A loop tyrosine, set among acidic side chains and exposed backbone, marked the binding site on isoform 2 of G patch domain-containing protein 11 from Gnathostomata.

Target sequence, possibly a single domain: MSRKSGIGHEASLKRKAEEKLESYRKKIHMKNQAEEKAAEQFRMRLKNKQDEMKLEGDLRRSQRACQQLDVQKNIQVPREAWYWLRLEEETEEDEEEKEQDEDEYKSEDLSVLEKLQILTSYLREEHLYCIWCGTAYEDKEDLSSNCPGPTSADHD

Starting two-helix minibinder: SHHEHMSPEERMERRKRLMQRLFMARMQLAHVRMKFAMLMMMYRMQGHLSEEEMAMLMRLMRRMRHLRGQIRSAMRKLQ

Computed backbone of the complex, before any changes:
């Protein structure tokens, strides 16, 4: 006759082992979930950074083109200081992650995207120029017929 | 015609601009054709395209047609 304490003790040990294994499974699952979420967050941050760098590059190219085209038309002063690259470039070299530049940015109250949109409209209206096409058009009909549109995405 | 009143310098500058426009459109067309070939290669390897990839394929085809139009327009103006 098996002893009740012997059978119950062995069954209790099996149950404890199963509970520990299930706890480990849950921990591994939670850890894998957390790692997947962290990897996705990192990918999104990297993509956002790349998108931001692209916008900044487009803005710099627009500013350079704006200055060149304005000067060719004898426009000696930009409509706003940030329309021309040289004025913006001085701020860029000081930006080494300085929080003090946030106050200057707030006083302008324009994002990189907003600046790009404004300058794109100016270049198209005043100079018939598109930075993504890389050329000026002869008139508004030429621009509307031959330029895919006023955004980077229109040129993909 | 209206172009007969342009100075030689103005005519040369216009021609230079049109040549640059033609060059850029041809380079962009080559780039778009390469993206199209890469997407078609992916289709051949996987046997299907997602809705996003199909939408990109359609956009690339529209872009190629538009770029060919730009090239044709610039060449006609250079004549």
């Amino acid at each position: 006759m098996s002893r009740k304490s012997g059978i119950g003790h062995e069954a209790s040990l099996k149950r404890k082992a199963e509970e520990k294994l299930e706890s480990y499974r849950k921990k591994i699952h939670m850890k894998n979930q957390a790692e997947e979420k962290a990897a996705e967050q990192f990918r999104m941050r990297l993509k956002n950074k790349q998108d931001e760098m692209k916008l900044e590059g487009d803005l710099r190219r627009s500013q350079r083109a704006c200055q060149q085209l304005d000067v060719q038309k004898n426009i000696q002063v930009p409509r706003e200081a940030w329309y021309w690259l040289r004025l913006e470039e001085e701020t860029e070299e000081d930006e080494e992650e300085k929080e003090q530049d946030e106050d200057e940015y707030k006083s302008e109250d324009l994002s990189v995207l907003e600046k790009l949109q404004i300058l794109t409209s100016y270049l198209r209206e005043e100079h018939l120029y598109c930075i993504w096409c890389g050329t000026a058009y002869e008139d508004k009909e030429d621009l509307s017929s031959n330029c895919p549109g006023p955004t980077s995405a229109d040129h993909d | 015609s209206h172009h007969e009143h342009m100075s030689p310098e103005e005519r040369m500058e216009r021609r230079k601009r049109l040549m640059q426009r033609l060059f850029m459109a041809r380079m962009q067309l080559a780039h778009v054709r390469m993206k199209f070939a890469m997407l078609m290669m992916m289709y051949r390897m996987q046997g299907h395209l997602s809705e996003e990839e199909m939408a990109m394929l359609m956009r690339l085809m529209r872009r190629m047609r538009h770029l060919r139009g730009q090239i044709r327009s610039a060449m006609r103006k250079l004549q």

All structures and changes in binding were computational predictions, with nothing measured in the laboratory. Each step altered the parent sequence, meaning the best binder so far. Residues numbered up to 79 below belong to the binder, and higher numbers to the target.

## Step 1

The substitutions were Q to H at position 20 and A to V at position 74. Q20 had grazed target G134, while A74 had no stable contact. The variant was predicted to match the parent sequence, which was retained. H20 brushed G134 and T135, V74 stayed free, and R63 stopped packing against target D156, apparently at little cost.

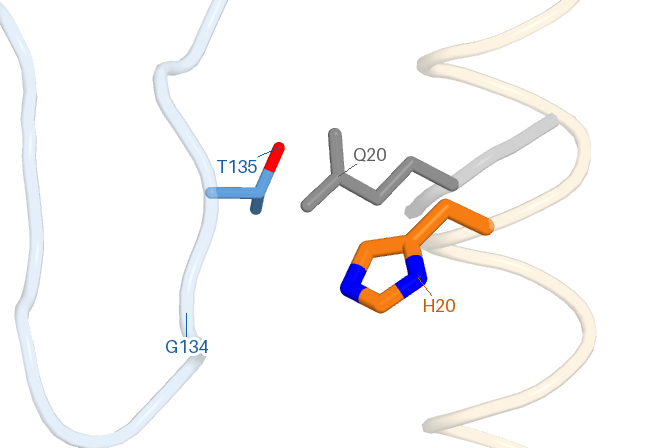
Q to H at position 20, with the old side chain gray, the new one orange, and target G134 and T135 blue. The close-ups each come from a single predicted structure, whose polar contacts are dashed; the description keeps to bonds found in a majority of the models.

## Step 2

This step combined H to E at position 3, Q to H at position 20 and Q to E at position 70. H3 had been free and Q20 peripheral, whereas Q70 hydrogen-bonded to target Y137 and the N146 backbone. With these substitutions, predicted affinity decreased sharply, and no reliable complex emerged. Glutamate lacks glutamine's amide donor, which a backbone carbonyl may have required.

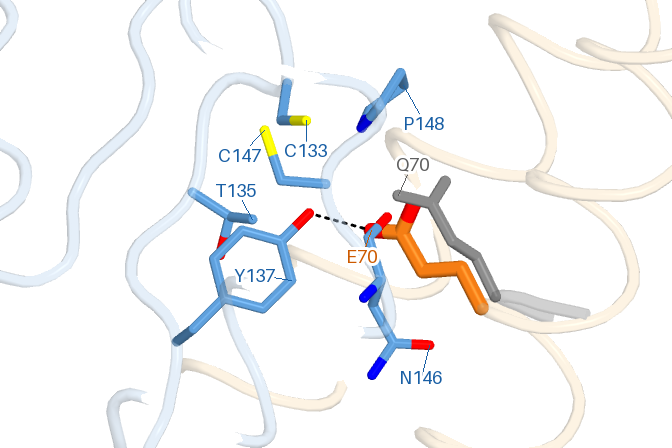
Q to E at position 70, near target Y137 and N146.

## Step 3

R to N at position 21 accompanied Q to D at position 70. R21 had lain against target T135 and Y137 and formed a salt bridge with D142; Q70 had linked Y137 and N146. Introducing the pair greatly lowered predicted binding and left the binder's placement uncertain. Both shorter side chains probably fell short of their partners.

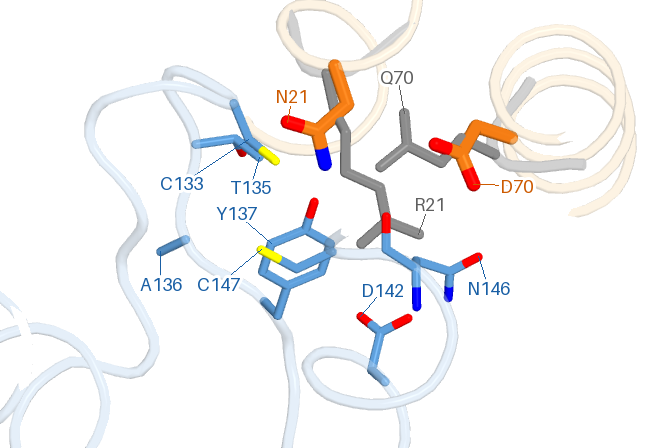
R to N at position 21 and Q to D at position 70, overlaid on the earlier pose near target Y137, D142 and N146.

## Step 4

The substitutions were Q to H at positions 20 and 28, and R to K at position 59. Q28 had hydrogen-bonded to the target W132 backbone, while Q20 and R59 grazed G134 and D156, respectively. Computed against the parent sequence, binding was flat. H20 bonded to the G134 backbone, H28 only brushed W132, and K59 skimmed A153 and D156. One backbone bond may have compensated for another.

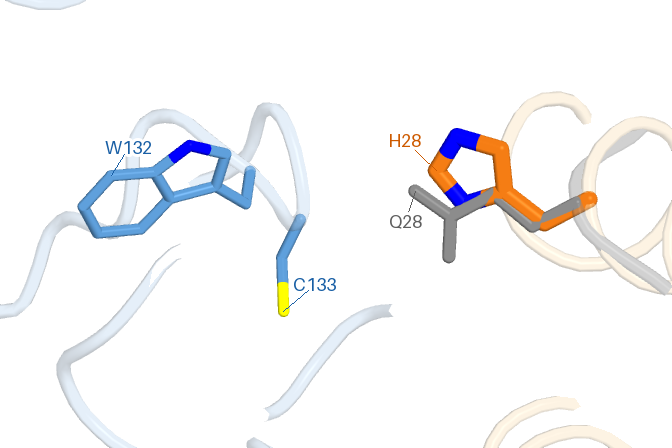
Q to H at position 28, beside target W132 and C133.

## Step 5

H to E at position 3 and K to A at position 16, both away from the interface, joined Q to E at position 70, the partner of target Y137 and N146. Predicted binding went down steeply, without a dependable pose. As in step 2, E70 was the likelier cause, although both variants also carried E3.

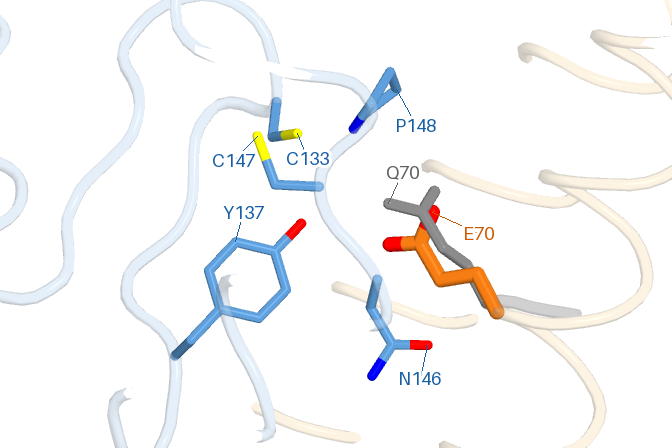
Q to E at position 70, with target Y137, N146 and P148.

## Step 6

K to A at position 16, which had no target partner, was paired with Q to H at position 28, which had bonded to target W132. The computed verdict on binding was steady. A16 remained free and H28 merely grazed W132, suggesting that this backbone hydrogen bond was dispensable even without H20.

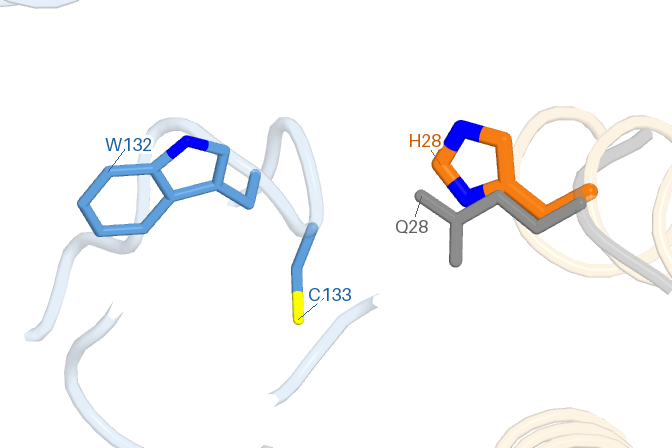
Q to H at position 28, near target W132 and C133.

## Step 7

The substitutions were F to Y at position 23, R to Q at position 33 and L to R at position 57. None of the old residues had consistently touched the target. The variant was predicted to outbind the parent sequence and replaced it. The new residues made no stable contacts either, so contacts did not explain the gain.

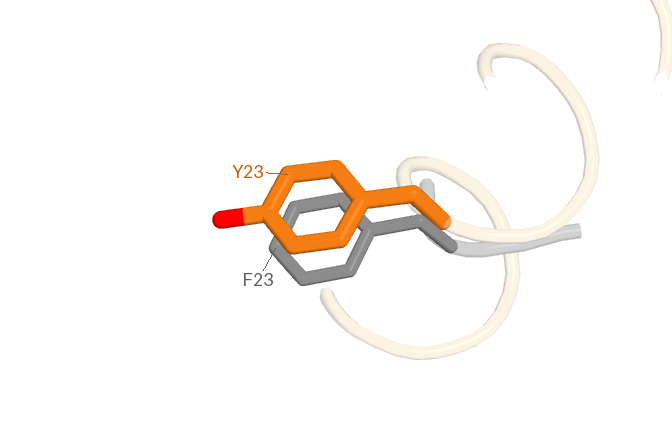
F to Y at position 23, with no target residue close enough to draw.

## Step 8

This step made Q to Y at position 28, R to T at position 63 and H to Y at position 66. The old residues had bonded to the target backbone at W132, H155 and N146, respectively. With these substitutions, expected affinity decreased greatly, and the complex could not be modelled reliably. Threonine probably lacked arginine's reach, and the tyrosines may have crowded the interface.

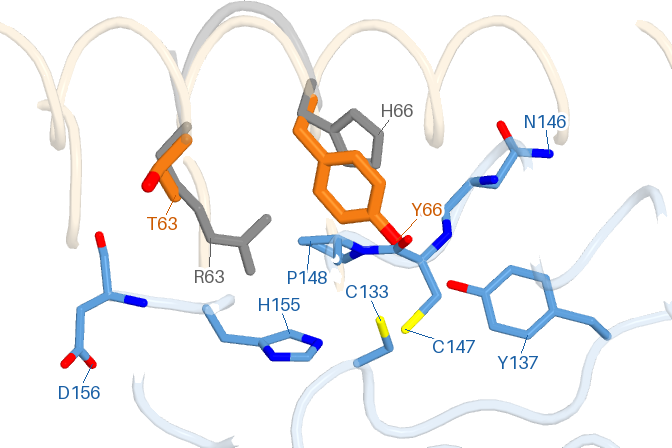
H to Y at position 66 and R to T at position 63, overlaid on the earlier pose near target N146, P148 and H155.

## Step 9

Q to L at position 28 and R to P at position 63 replaced the partners of the target W132 and H155 backbone. Introducing them severely lowered predicted binding, leaving no trustworthy pose. Neither new side chain can form hydrogen bonds, and proline may also have distorted the second helix.

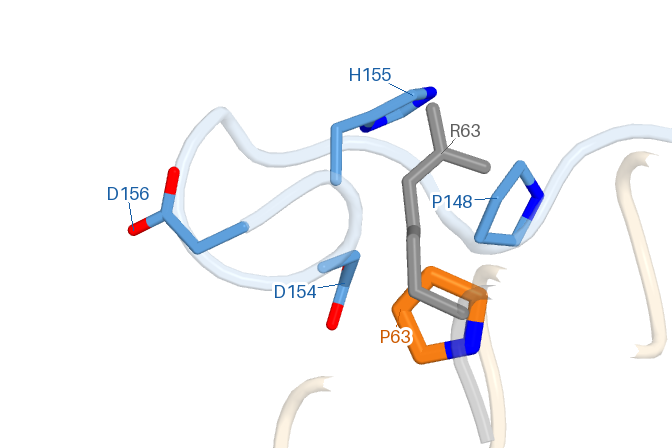
R to P at position 63, overlaid on the earlier pose near target H155 and D156.

## Step 10

The substitutions were S to E at position 1, R to A at position 21 and S to R at position 73. R21 had paired with target D142; S1 had grazed E138, and S73 both D142 and N146. The computed outcome was strongly negative for binding, with placement unresolved. Losing the packing and charge of R21 was a plausible cause, though not an isolated one.

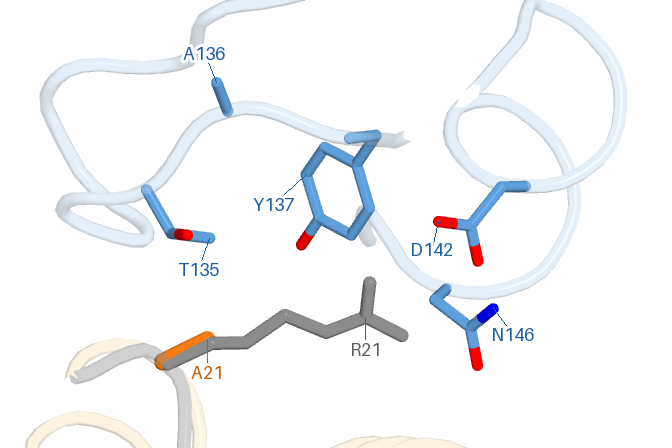
R to A at position 21, overlaid on the earlier pose near target T135, Y137 and D142.

## Step 11

L to P at position 18 came with R to N at position 21. L18 had brushed target E138, while R21 engaged T135, Y137 and D142. Modelled binding went down sharply, and no convincing complex formed. Asparagine could not supply the salt bridge, and proline probably disturbed the first helix.

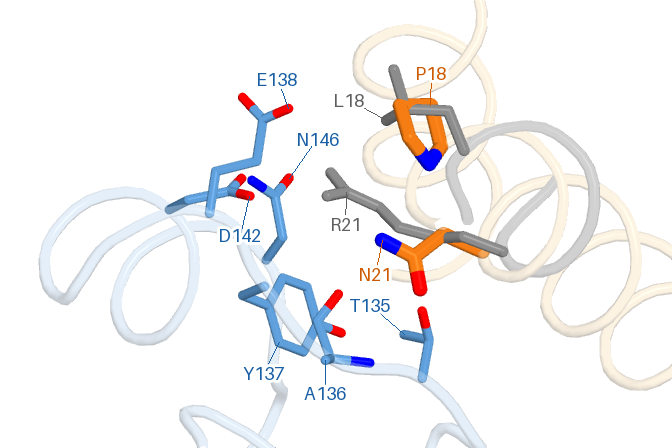
R to N at position 21 and L to P at position 18, overlaid on the earlier pose near target Y137, E138 and D142.

## Step 12

This step combined Q to R at position 28, G to S at position 69 and K to E at position 77. Q28 had bonded to target W132, G69 grazed N146, and K77 formed salt bridges with E138 and D142. The predicted verdict was much worse binding, with an uncertain pose. Reversing the charge at position 77 plausibly turned attraction into repulsion, although the other substitutions may have contributed.

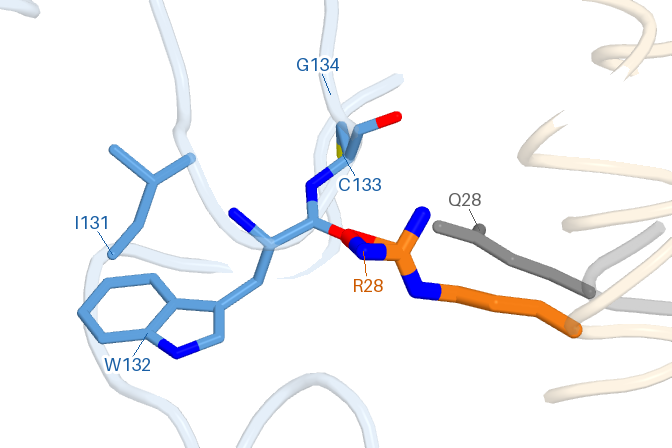
Q to R at position 28, near target W132, C133 and G134.

## Step 13

The substitutions were Q to E at position 28, R to Q at position 59 and Q to N at position 70. Q28 had engaged target W132, R59 skimmed D156, and Q70 linked Y137 and N146. The variant was predicted to underperform the parent sequence badly and could not be placed reliably. Asparagine may have been too short, and the shift toward negative charge probably suited this acidic site poorly.

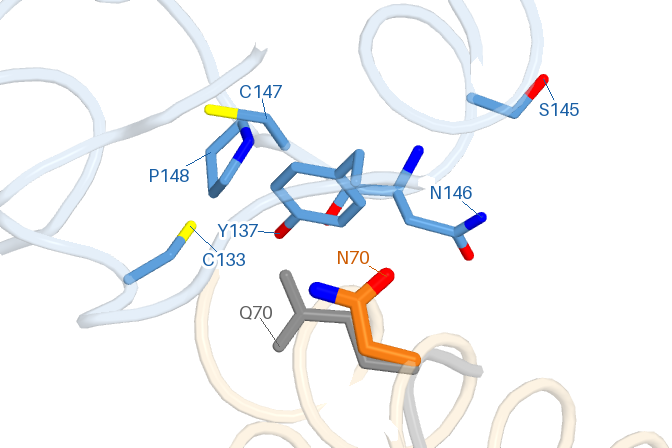
Q to N at position 70, overlaid on the earlier pose near target Y137 and N146.

## Step 14

R to Y at position 21 and Q to N at position 28 replaced the partners of target D142 and W132, respectively. With this pair, predicted affinity decreased steeply and the binding mode was unclear. Since position 28 had tolerated histidine, suspicion fell on Y21, which offered bulk without positive charge.

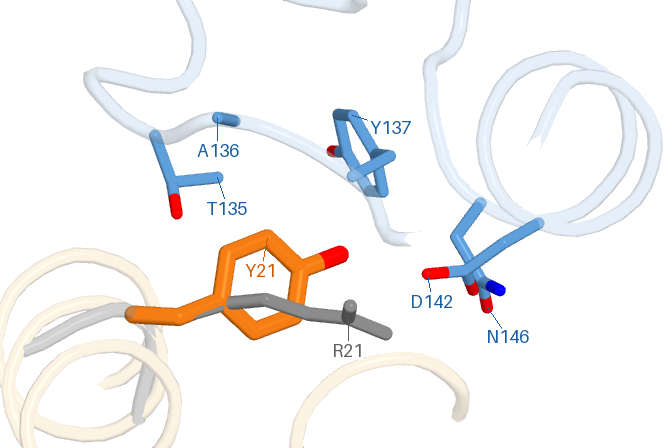
R to Y at position 21, overlaid on the earlier pose near target Y137 and D142.

## Step 15

This step made R to G at position 14, R to I at position 63 and S to H at position 73. R14 had formed a salt bridge with target E138, R63 bonded to H155, and S73 grazed D142 and N146. Introducing all three greatly lowered computed binding, with no credible pose. Removing both arginines probably loosened the two ends of the interface.

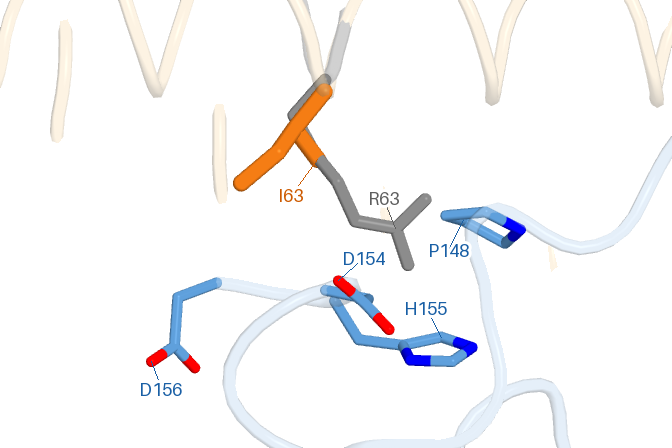
R to I at position 63, overlaid on the earlier pose near target H155 and D156.

## Step 16

R to K at position 59 accompanied M to L at position 75. R59 had lightly touched target D156, and M75 had no partner. The computed outcome for binding was flat. L75 stayed free, while K59 packed against D156 and formed a salt bridge with it. K77 lost its bridge to D142, possibly cancelling the benefit.

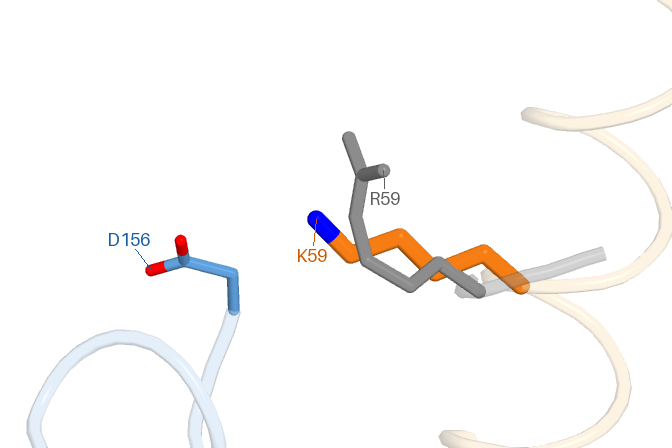
R to K at position 59, beside target D156.

## Step 17

The substitutions were Q to H at position 20 and H to N at position 66. In this parent sequence Q20 had no stable contact, while H66 bonded to the target N146 backbone and rested against N146 and P148. Predicted binding went up greatly, and the variant became the parent sequence.

H20 bonded to the G134 backbone and Q28 gained a bond to the C133 backbone, although N66 only grazed P148 and K77 lost its bridge to D142. H20 had formed the same bond in step 4 without a net gain, so the smaller N66 may have helped the binder settle against the target loop. Neither substitution was tested alone.

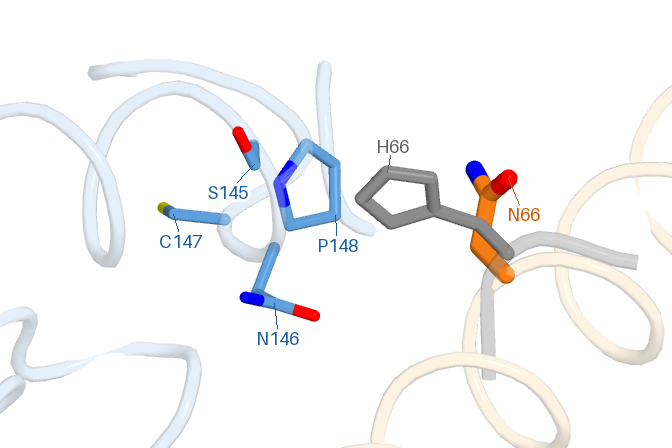
H to N at position 66, near target N146 and P148.

## Step 18

H to D at position 31 and M to R at position 38 altered first-helix residues without target partners. The computed verdict on binding was steady, and the parent sequence was kept. Neither new residue engaged the target, which probably explained why both charges were tolerated.

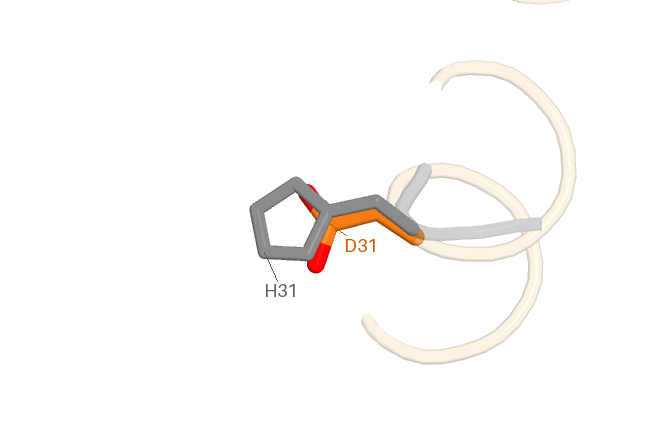
H to D at position 31, with no target residue near enough to show.

## Step 19

This step combined R to Q at position 14, R to H at position 59 and K to R at position 77. R14 and K77 had formed salt bridges with target E138, and R59 brushed D156. The variant was predicted to underperform the parent sequence by a wide margin. R77 kept its bridge and H59 bonded to the D156 backbone, but Q14 lost contact, making the removal of R14 the likeliest cause.

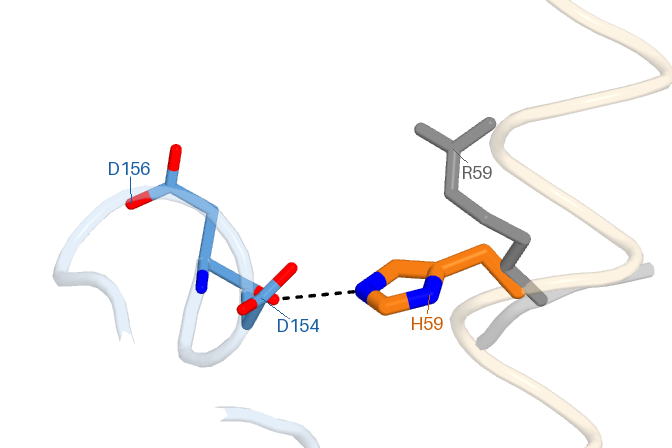
R to H at position 59, near target D154 and D156, with the old binder overlaid on the new pose.

## Final design

The best design came from step 17 and was predicted to bind far better than the start, in a confidently modelled complex. It carried Y23, Q33 and R57 from step 7, together with H20 and N66.

Final sequence: SHHEHMSPEERMERRKRLMHRLYMARMQLAHVQMKFAMLMMMYRMQGHLSEEEMAMRMRLMRRMRNLRGQIRSAMRKLQ

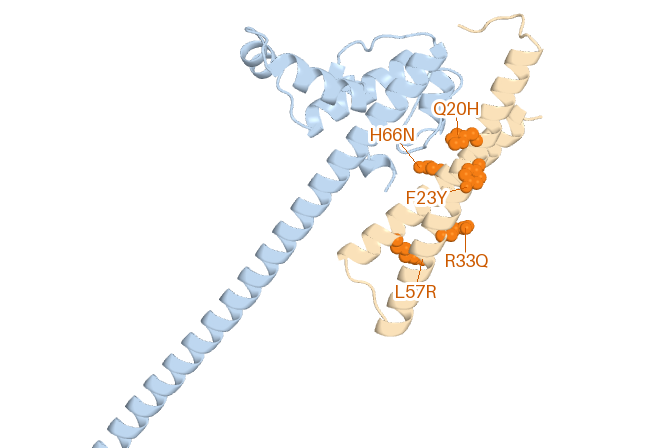
The final complex, with the target pale blue, the binder pale orange and side chains differing from the start as orange spheres.

The predictions favored long, positive side chains facing the target's acidic patch: R14 and K77 at E138, and R21 reaching across T135 and Y137 to D142. They also favored hydrogen-bond donors along exposed target backbone, with H20 at G134, Q28 at W132 and C133, R63 at H155, and Q70 at N146, where it also bonded to Y137. M24 added nonpolar packing against G134, and a small amide at position 66 did well alongside H20.

Although substitutions always came in groups, the predictions consistently disfavored variants that removed arginine at position 14, 21 or 63, shortened Q70, made position 70 or 77 acidic, or placed proline within a helix.